# Antibody substitutions against Bacillus 3-oxoacyl-ACP synthase

Target, Bacillus 3-oxoacyl-ACP synthase (unprefixed residues): MIQEQTKIPRPILTQDAKERIENKLLISYLGEEEVLLTYYKDGYLYKNYITVADINPLNKTITCTDVVFHNQRMFKFGDVVEVE

Starting antibody Fv (heavy chain H:, light chain L:, each numbered sequentially): VH: EVQLQESGPSLVKPSQTLSLTCSVTGDSVTKDAWSWIRKFPGNKLEYMGYILKGGRTTYHPSLKSRISITRDTSKNQYYLQLNSVTTEDTATYYCARIKEIYWGQGTSVTVSS VL: DIVLTQSPATLSVTPGDSVSLSCRASQSIENYLHWYQQKSHESPRLLIKYASELESGIPSRFSGSGSGTDFTLSINSVETEDFGMYFCQQVDDEAATFGGGTKLEIK

Folding the sequences together gives this model.
Amino acid sequence: MIQEQTKIPRPILTQDAKERIENKLLISYLGEEEVLLTYYKDGYLYKNYITVADINPLNKTITCTDVVFHNQRMFKFGDVVEVE
Amino acid sequence: EVQLQESGPSLVKPSQTLSLTCSVTGDSVTKDAWSWIRKFPGNKLEYMGYILKGGRTTYHPSLKSRISITRDTSKNQYYLQLNSVTTEDTATYYCARIKEIYWGQGTSVTVSS
Amino acid sequence: DIVLTQSPATLSVTPGDSVSLSCRASQSIENYLHWYQQKSHESPRLLIKYASELESGIPSRFSGSGSGTDFTLSINSVETEDFGMYFCQQVDDEAATFGGGTKLEIK
């Protein structure tokens, strides 16, 4: 049985978690590795399999290609919760 | 032009393993994500899972303990295994490419004693 | 998970009528929603991409609208070939959830 999510507050990440996320995103960018990205949007968590096409440290964003649906998407670093 | 064709048994007994093959022509099974979808009696669709370009698989949570999707690049085929089937697994099974949404014809599978 | 609820479950119409089919998501999926048609004994056929983009080769009597959580498929002047099942699918989250479908049938 599939259940709807309930709204949650934005997760608070430790500095270690932030560093792991940044490293995994960089590895995906440099090596074209597929990763599962979990991100927060408007009270909910979403997951996408992506490869990182670009990293913009000035705007604090990444541009990704969804490897399942082929959507090109942009994410803010601050919205990323986990990379696997 | 991409074409997908399902093959496998039309009748499987409860507790056995359902094994299906999708034969692909016009594209490579290593160039995109490839999926299995089923339609139940009563016309409900379920996205069962897929195998990604890099070989990673993802599965519907209700199936995770008993599903396996694999591929054989030399034959340009990918496969569904569904273990421990019950009558609730009776459905039409489709293989599909997610990008540009090519579907196979579908193959009807009945799980019955 | 993201749940898609389609309504009505069945819609009985006469050819020439115009109709609207609803798909509601349990959380925002922005415009990442596809619509499919499936006739008896056929594979599903993609009609609308990304809530509102008509797929190549689909008649212009089909249109889609909405964003966020509320989506509509509209058929202007239903033709006899349009009867069958209609499904929405979210393509935002990797789970790729389908709605339960709406059956469009002749009155």
């Amino acid at each position: 049985m599939i259940q709807e999510q309930t709204k949650i507050p934005r997760p608070i990440l430790t500095q270690d978690a932030k560093e792991r996320i940044e490293n995994k995103l960089l590895i995906s960018y440099l090596g074209e590795e597929e990763v599962l990205l979990t991100y927060y949007k408007d009270g909910y968590l979403y997951k996408n399999y992506i490869t990182v096409a670009d990293i913009n440290p000035l705007n604090k964003t990444i541009t990704c290609t969804d490897v399942v649906f082929h959507n090109q998407r942009m994410f803010k670093f601050g919205d990323v919760v986990e990379v696997e | 032009e991409v074409q997908l064709q399902e093959s496998g048994p039309s009748l499987v007994k409860p507790s056995q393993t359902l094994s299906l093959t999708c034969s692909v022509t016009g594209d490579s099974v290593t160039k995109d994500a490839w999926s299995w979808i089923r339609k139940f009696p009563g016309n409900k669709l379920e996205y069962m899972g897929y195998i990604l370009k890099g070989g990673r698989t993802t599965y519907h949570p209700s199936l995770k303990s008993r599903i396996s999707i694999t591929r054989d690049t030399s034959k340009n085929q990918y496969y569904l295994q569904l273990n421990s089937v019950t009558t609730e697994d009776t459905a039409t099974y489709y293989c599909a490419r997610i990008k540009e949404i090519y579907w196979g014809q579908g193959t009807s599978v009945t799980v019955s004693s | 998970d993201i749940v898609l609820t389609q309504s009505p479950a069945t819609l009985s119409v006469t050819p020439g009528d115009s109709v609207s089919l609803s798909c509601r998501a349990s959380q925002s999926i922005e415009n990442y929603l596809h619509w499919y048609q499936q006739k008896s004994h056929e594979s599903p056929r993609l009609l609308i991409k990304y809530a509102s983009e008509l797929e190549s080769g689909i008649p212009s009597r089909f249109s889609g609208s909405g964003s966020g959580t509320d989506f509509t498929l509209s058929i202007n002047s239903v033709e006899t070939e349009d009867f069958g099942m209609y499904f929405c699918q979210q393509v935002d989250d990797e789970a790729a959830t389908f709605g339960g479908g709406t059956k469009l049938e002749i009155k």

All structures here, and the outcomes judged from their interfaces, are computed rather than measured.

## H:R56M, H:K99S and L:V91M

Do H:R56M, H:K99S and L:V91M together cost us anything in binding?

Prediction: Yes, binding is lost. In CDR-H2, methionine cannot reproduce arginine's hydrogen bond to the E84 backbone and only grazes Y49. H:S99 trades H70 for F69, while L:M91 gives up F69 and a backbone hydrogen bond to N71 for contact with V68. The antibody also shifts, so no single substitution can be blamed.

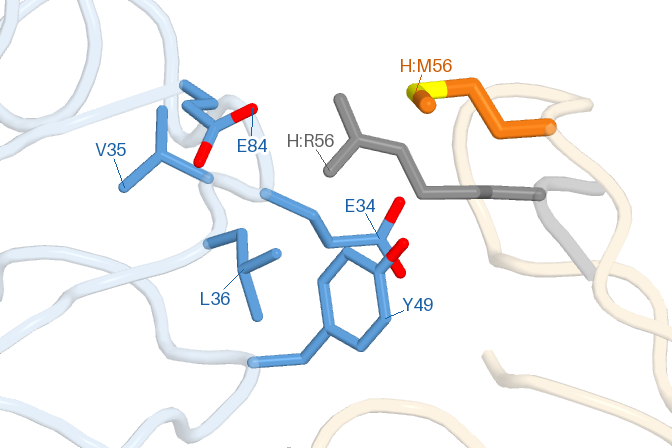
H:R56M near E34, Y49 and E84, with the old side chain gray, the new one orange and target residues blue. These views use one predicted model apiece and draw its polar contacts as dashes; the description keeps to bonds found in a majority of the models.

## L:Y50M

Does L:Y50M improve binding to the target?

Prediction: No, it makes binding much worse. The CDR-L2 tyrosine hydrogen-bonds to N71, and with methionine no reliable binding arrangement emerges. The polar hydroxyl, the rigid ring or both may be needed here.

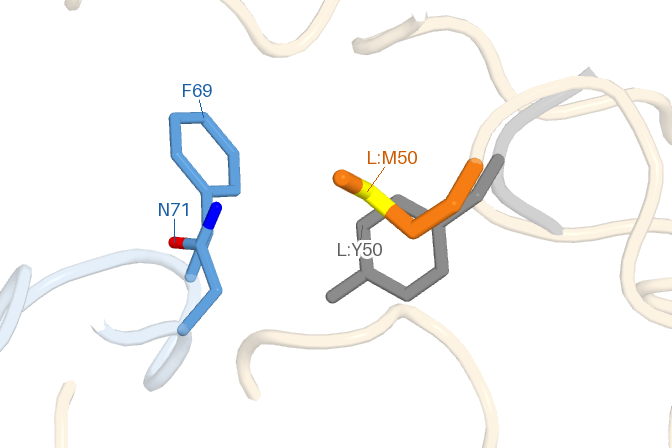
L:Y50M beside F69 and N71.

## L:D92E

Does L:D92E compromise recognition of the target?

Prediction: No, recognition improves. The CDR-L3 aspartate forms salt bridges with K41 and R73, rests against Y46 and hydrogen-bonds through its backbone to N48 and R73. Glutamate keeps all of this and adds a hydrogen bond to Y39, probably because its extra methylene carries the same charge farther. This variant becomes the parent sequence.

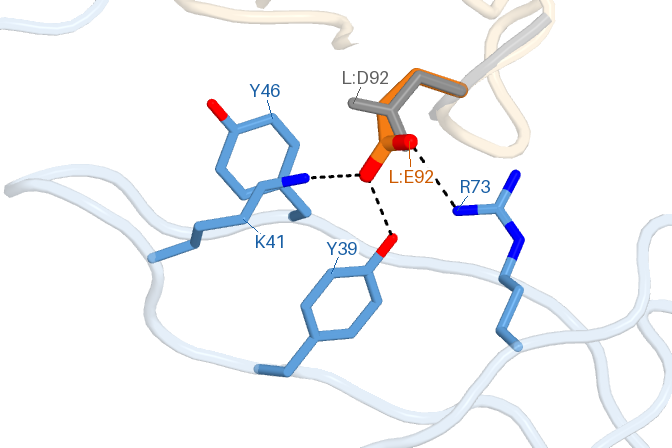
L:D92E among Y39, K41, Y46 and R73.

## L:V91S

Should I expect L:V91S to boost binding?

Prediction: No, expect a decline. Serine still touches F69, but this CDR-L3 position loses its backbone hydrogen bonds to N71 and R73. Valine's compact, branched shape may fit beside the aromatic ring and support the loop better than a small polar group.

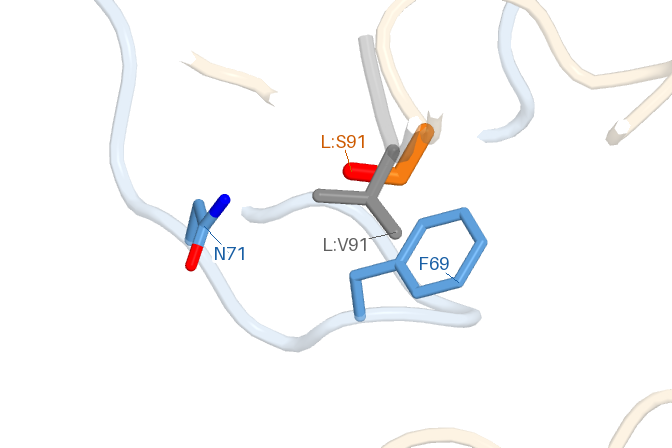
L:V91S next to F69 and N71.

## L:S28D

Does L:S28D cost us anything in binding?

Prediction: No cost; binding holds at about the same level. This CDR-L1 position hydrogen-bonds to Y46 through its backbone, which aspartate preserves. The new side chain touches K41 without forming a salt bridge, and the parent sequence stays unchanged.

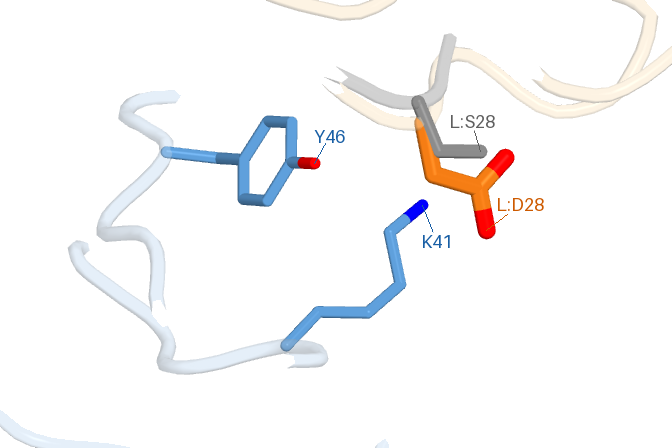
L:S28D with K41 and Y46.

## H:L52D

Does H:L52D improve binding to the target?

Prediction: No, binding is far worse. Leucine in CDR-H2 nestles against E34, Y49 and V67, whereas the aspartate variant has no dependable docked structure. It likely removes hydrophobic contact while bringing a negative charge close to E34.

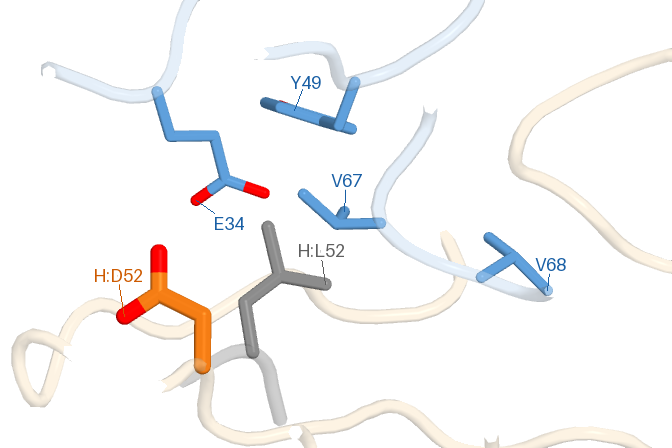
H:L52D amid E34, Y49, V67 and V68.

## H:K99M

Does H:K99M compromise recognition of the target?

Prediction: Yes, recognition is compromised. Lysine in CDR-H3 lies along H70, but methionine contacts F69 instead, as serine did earlier. The light chain also loses contacts with N71. Similar length is apparently not enough, and lysine's charged tip may help orient the side chain.

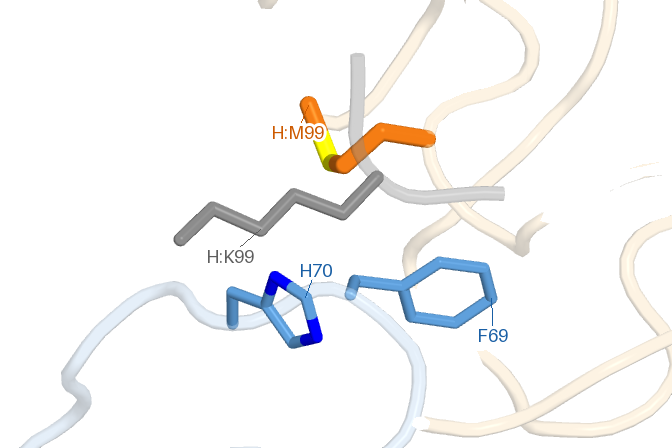
H:K99M near F69 and H70.

## L:D93E

Should I expect L:D93E to boost binding?

Prediction: No, expect a decline. In the parent sequence, this CDR-L3 aspartate only brushes K47, N48 and F69. Glutamate gains a hydrogen bond to the K47 backbone, but those from H:T58 to Y49 and from L:V91 to R73 disappear. The local gain may come at the expense of the wider fit.

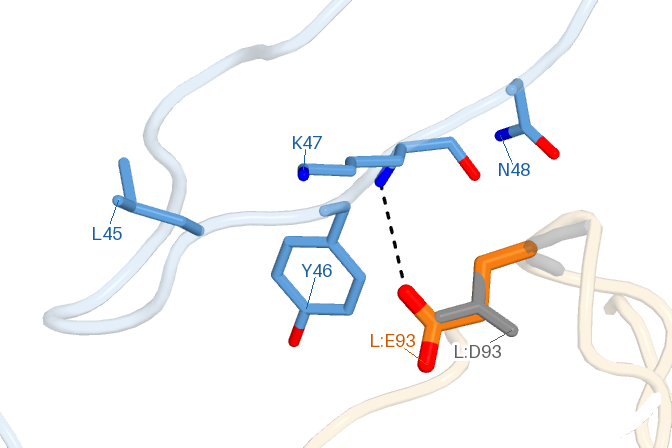
L:D93E alongside Y46, K47 and N48.

## H:Y50F, H:R56S and L:E94R

Do H:Y50F, H:R56S and L:E94R together cost us anything in binding?

Prediction: Yes, binding weakens. H:F50 retains tyrosine's contacts with Y49 and V68, but the short H:S56 loses both Y49 and E84. In CDR-L3, L:R94 keeps the backbone pairing with K47 and reaches L36 and N48, yet puts a positive charge near K47. Repulsion and the lost arginine contacts are both plausible causes.

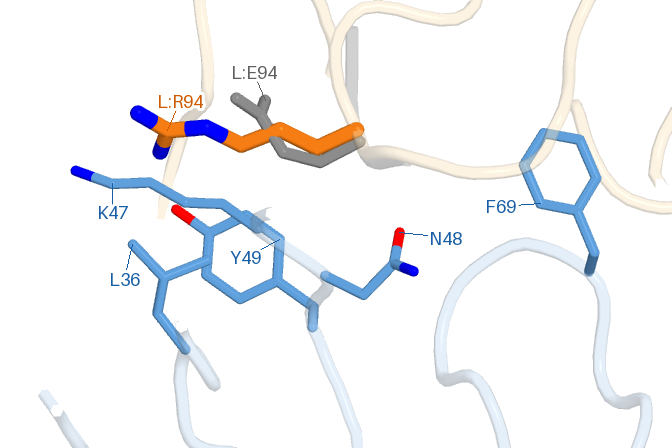
L:E94R near L36, K47, N48 and Y49.

## H:K53I, H:G54L and L:E94D

Do H:K53I, H:G54L and L:E94D together improve binding?

Prediction: No, they make binding worse. In CDR-H2, H:I53 exchanges a faint contact with E34 for one with H70, and H:L54 leans on E34 while keeping glycine's backbone hydrogen bond. L:D94 still pairs with K47 and adds a bond to the Y49 backbone, but its carboxylate sits near D66. That repulsion may contribute, though it is not tested alone.

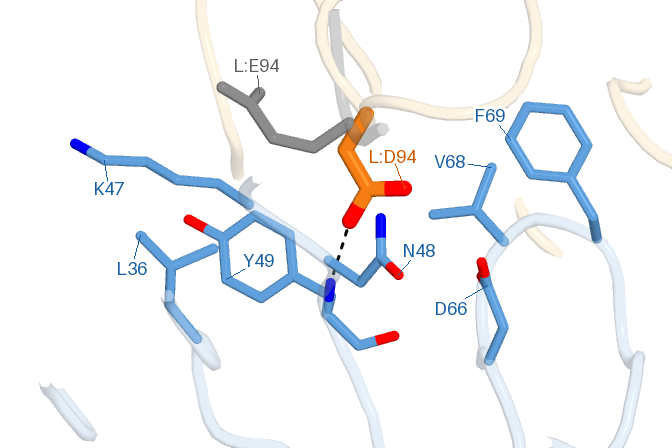
L:E94D near K47, N48, Y49 and D66.

## L:D93V

Does L:D93V compromise recognition of the target?

Prediction: Yes, recognition suffers. Valine finds a contact with Y46, but the hydrogen bonds from H:R56 to E84 and from H:T58 to Y49 are lost. Since glutamate also costs the latter bond, aspartate may matter more for positioning the loop than for its own light contacts.

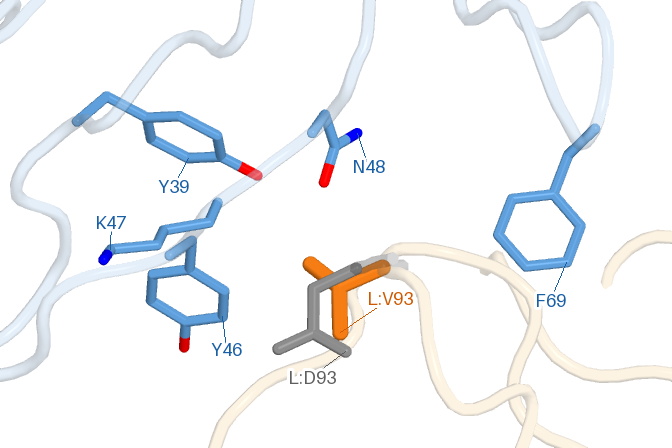
L:D93V beside Y46, K47 and N48.

## L:Q27L

Should I expect L:Q27L to boost binding?

Prediction: No, a decline is likely. Leucine preserves this CDR-L1 position's contacts with Y44 and Y46, but has no amide to hydrogen-bond with Q5. Contacts between the two N-termini also rearrange. The site seems to favor a polar tip as well as a surface for the tyrosines.

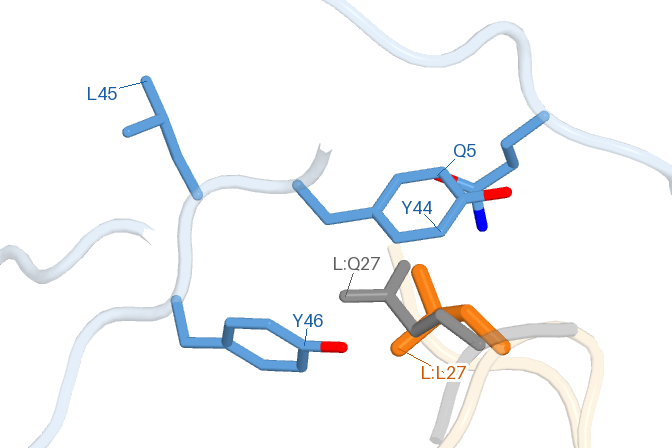
L:Q27L with Q5, Y44 and Y46.

## H:I98P

Does H:I98P cost us anything in binding?

Prediction: No, it gains binding. Proline sits against V68 and F69 just as isoleucine does, while the hydrogen bonds from L:Y50 and L:V91 to N71 drop out. The contacts do not explain the gain, though proline may stiffen CDR-H3 in a useful shape. H:I98P joins L:D92E in the parent sequence.

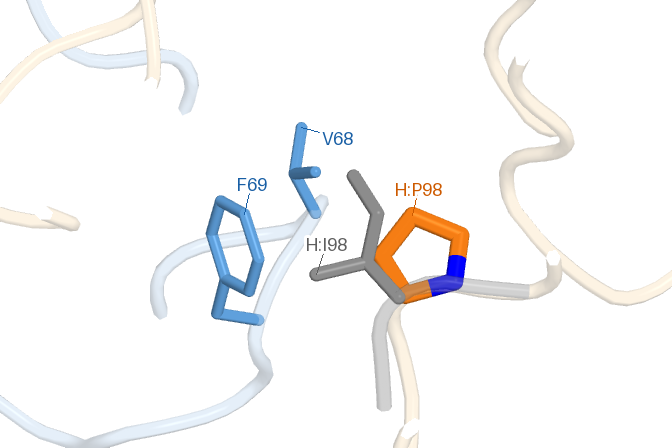
H:I98P against V68 and F69.

## H:I101F, L:E30S and L:E94T

Do H:I101F, L:E30S and L:E94T together improve binding?

Prediction: Yes. In CDR-H3, H:F101 reaches F69, where isoleucine makes no lasting target contact. In CDR-L1, L:S30 replaces a salt bridge to K41 with a hydrogen bond. L:T94 keeps the K47 backbone pairing and the contacts with K47 and Y49, and adds N48. Aromatic contact at F69 and a neutral residue between K47 and D66 could both help, but the credit cannot be divided. All three enter the parent sequence.

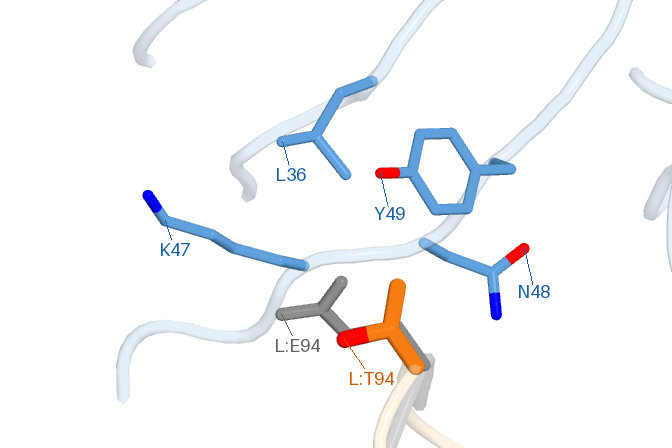
L:E94T beside L36, K47, N48 and Y49.

## L:V91Y

Does L:V91Y compromise recognition of the target?

Prediction: Yes, recognition is compromised. Valine touches only F69 here, whereas tyrosine also reaches D66 and V68 and hydrogen-bonds to N48. However, H:Y50 leaves Y49, and H:R56 loses its bonds to the E34 and E84 backbones. The bulky ring may displace the heavy chain, suggesting, with the serine result, that valine's size suits this spot.

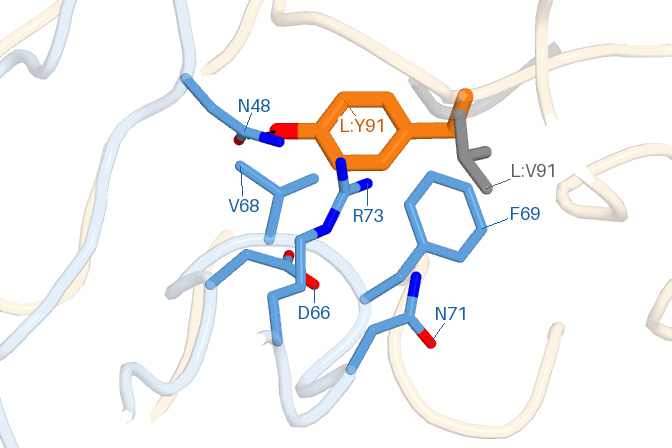
L:V91Y among N48, D66, V68 and F69.

## H:R56A, H:F101L and L:Y32W

Should I expect H:R56A, H:F101L and L:Y32W together to boost binding?

Prediction: No, expect a steep decline. H:A56 cannot reach the E34 and E84 backbones, and H:L101 still touches F69 but without an aromatic ring. In CDR-L1, L:W32 lies against N71 and R73 but loses tyrosine's hydrogen bond to R73. The missing polar contacts are plausible causes, although their separate effects are unknown.

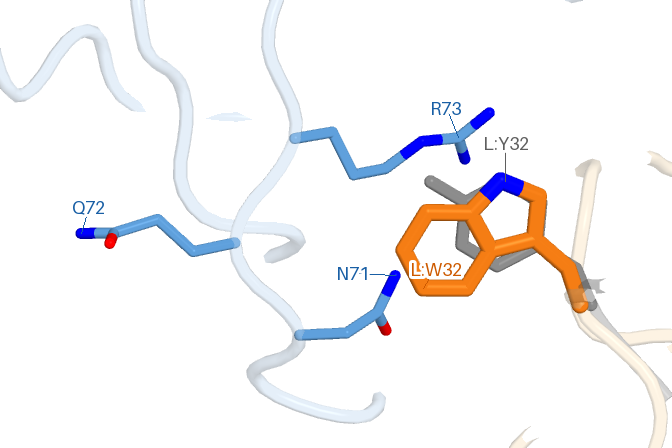
L:Y32W near N71, Q72 and R73.

## What this target wants from a binder

The best design carries H:I98P, H:I101F, L:E30S, L:D92E and L:E94T. Its modelled interface is confident, and its predicted binding is far better than that of the starting antibody.

Final sequence: VH: EVQLQESGPSLVKPSQTLSLTCSVTGDSVTKDAWSWIRKFPGNKLEYMGYILKGGRTTYHPSLKSRISITRDTSKNQYYLQLNSVTTEDTATYYCARPKEFYWGQGTSVTVSS VL: DIVLTQSPATLSVTPGDSVSLSCRASQSISNYLHWYQQKSHESPRLLIKYASELESGIPSRFSGSGSGTDFTLSINSVETEDFGMYFCQQVEDTAATFGGGTKLEIK

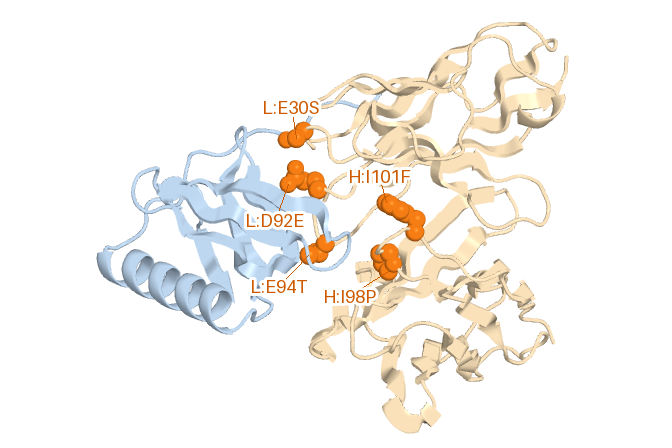
The final complex, with the target pale blue, the binder pale orange and side chains that differ from the start as orange spheres.

The predictions favor a long acidic side chain at L:92, where glutamate engages K41, R73 and Y39. Around V68 and F69, they favor closely fitting nonpolar residues: proline at H:98, valine at L:91 and, on the evidence of a combined variant, phenylalanine at H:101. Leucine at H:52 covers the neighboring Y49 and V67.

Around this core, the predictions favor keeping L:Y50 at N71, H:K99 at H70, L:Q27 by Y44 and the short acid L:D93. Support for H:R56 and L:Y32 as hydrogen-bonding partners, and for small neutral residues at L:30 and L:94, comes only from combined variants. L:28 tolerates serine or aspartate.

The changes to avoid are an acid at H:52, methionine at L:50, shrinking or enlarging L:91 and, more tentatively, a charge at L:94 that approaches K47 or D66 with the same sign. Extra contacts at one position are a poor guide to predicted binding when they disturb the rest of the interface.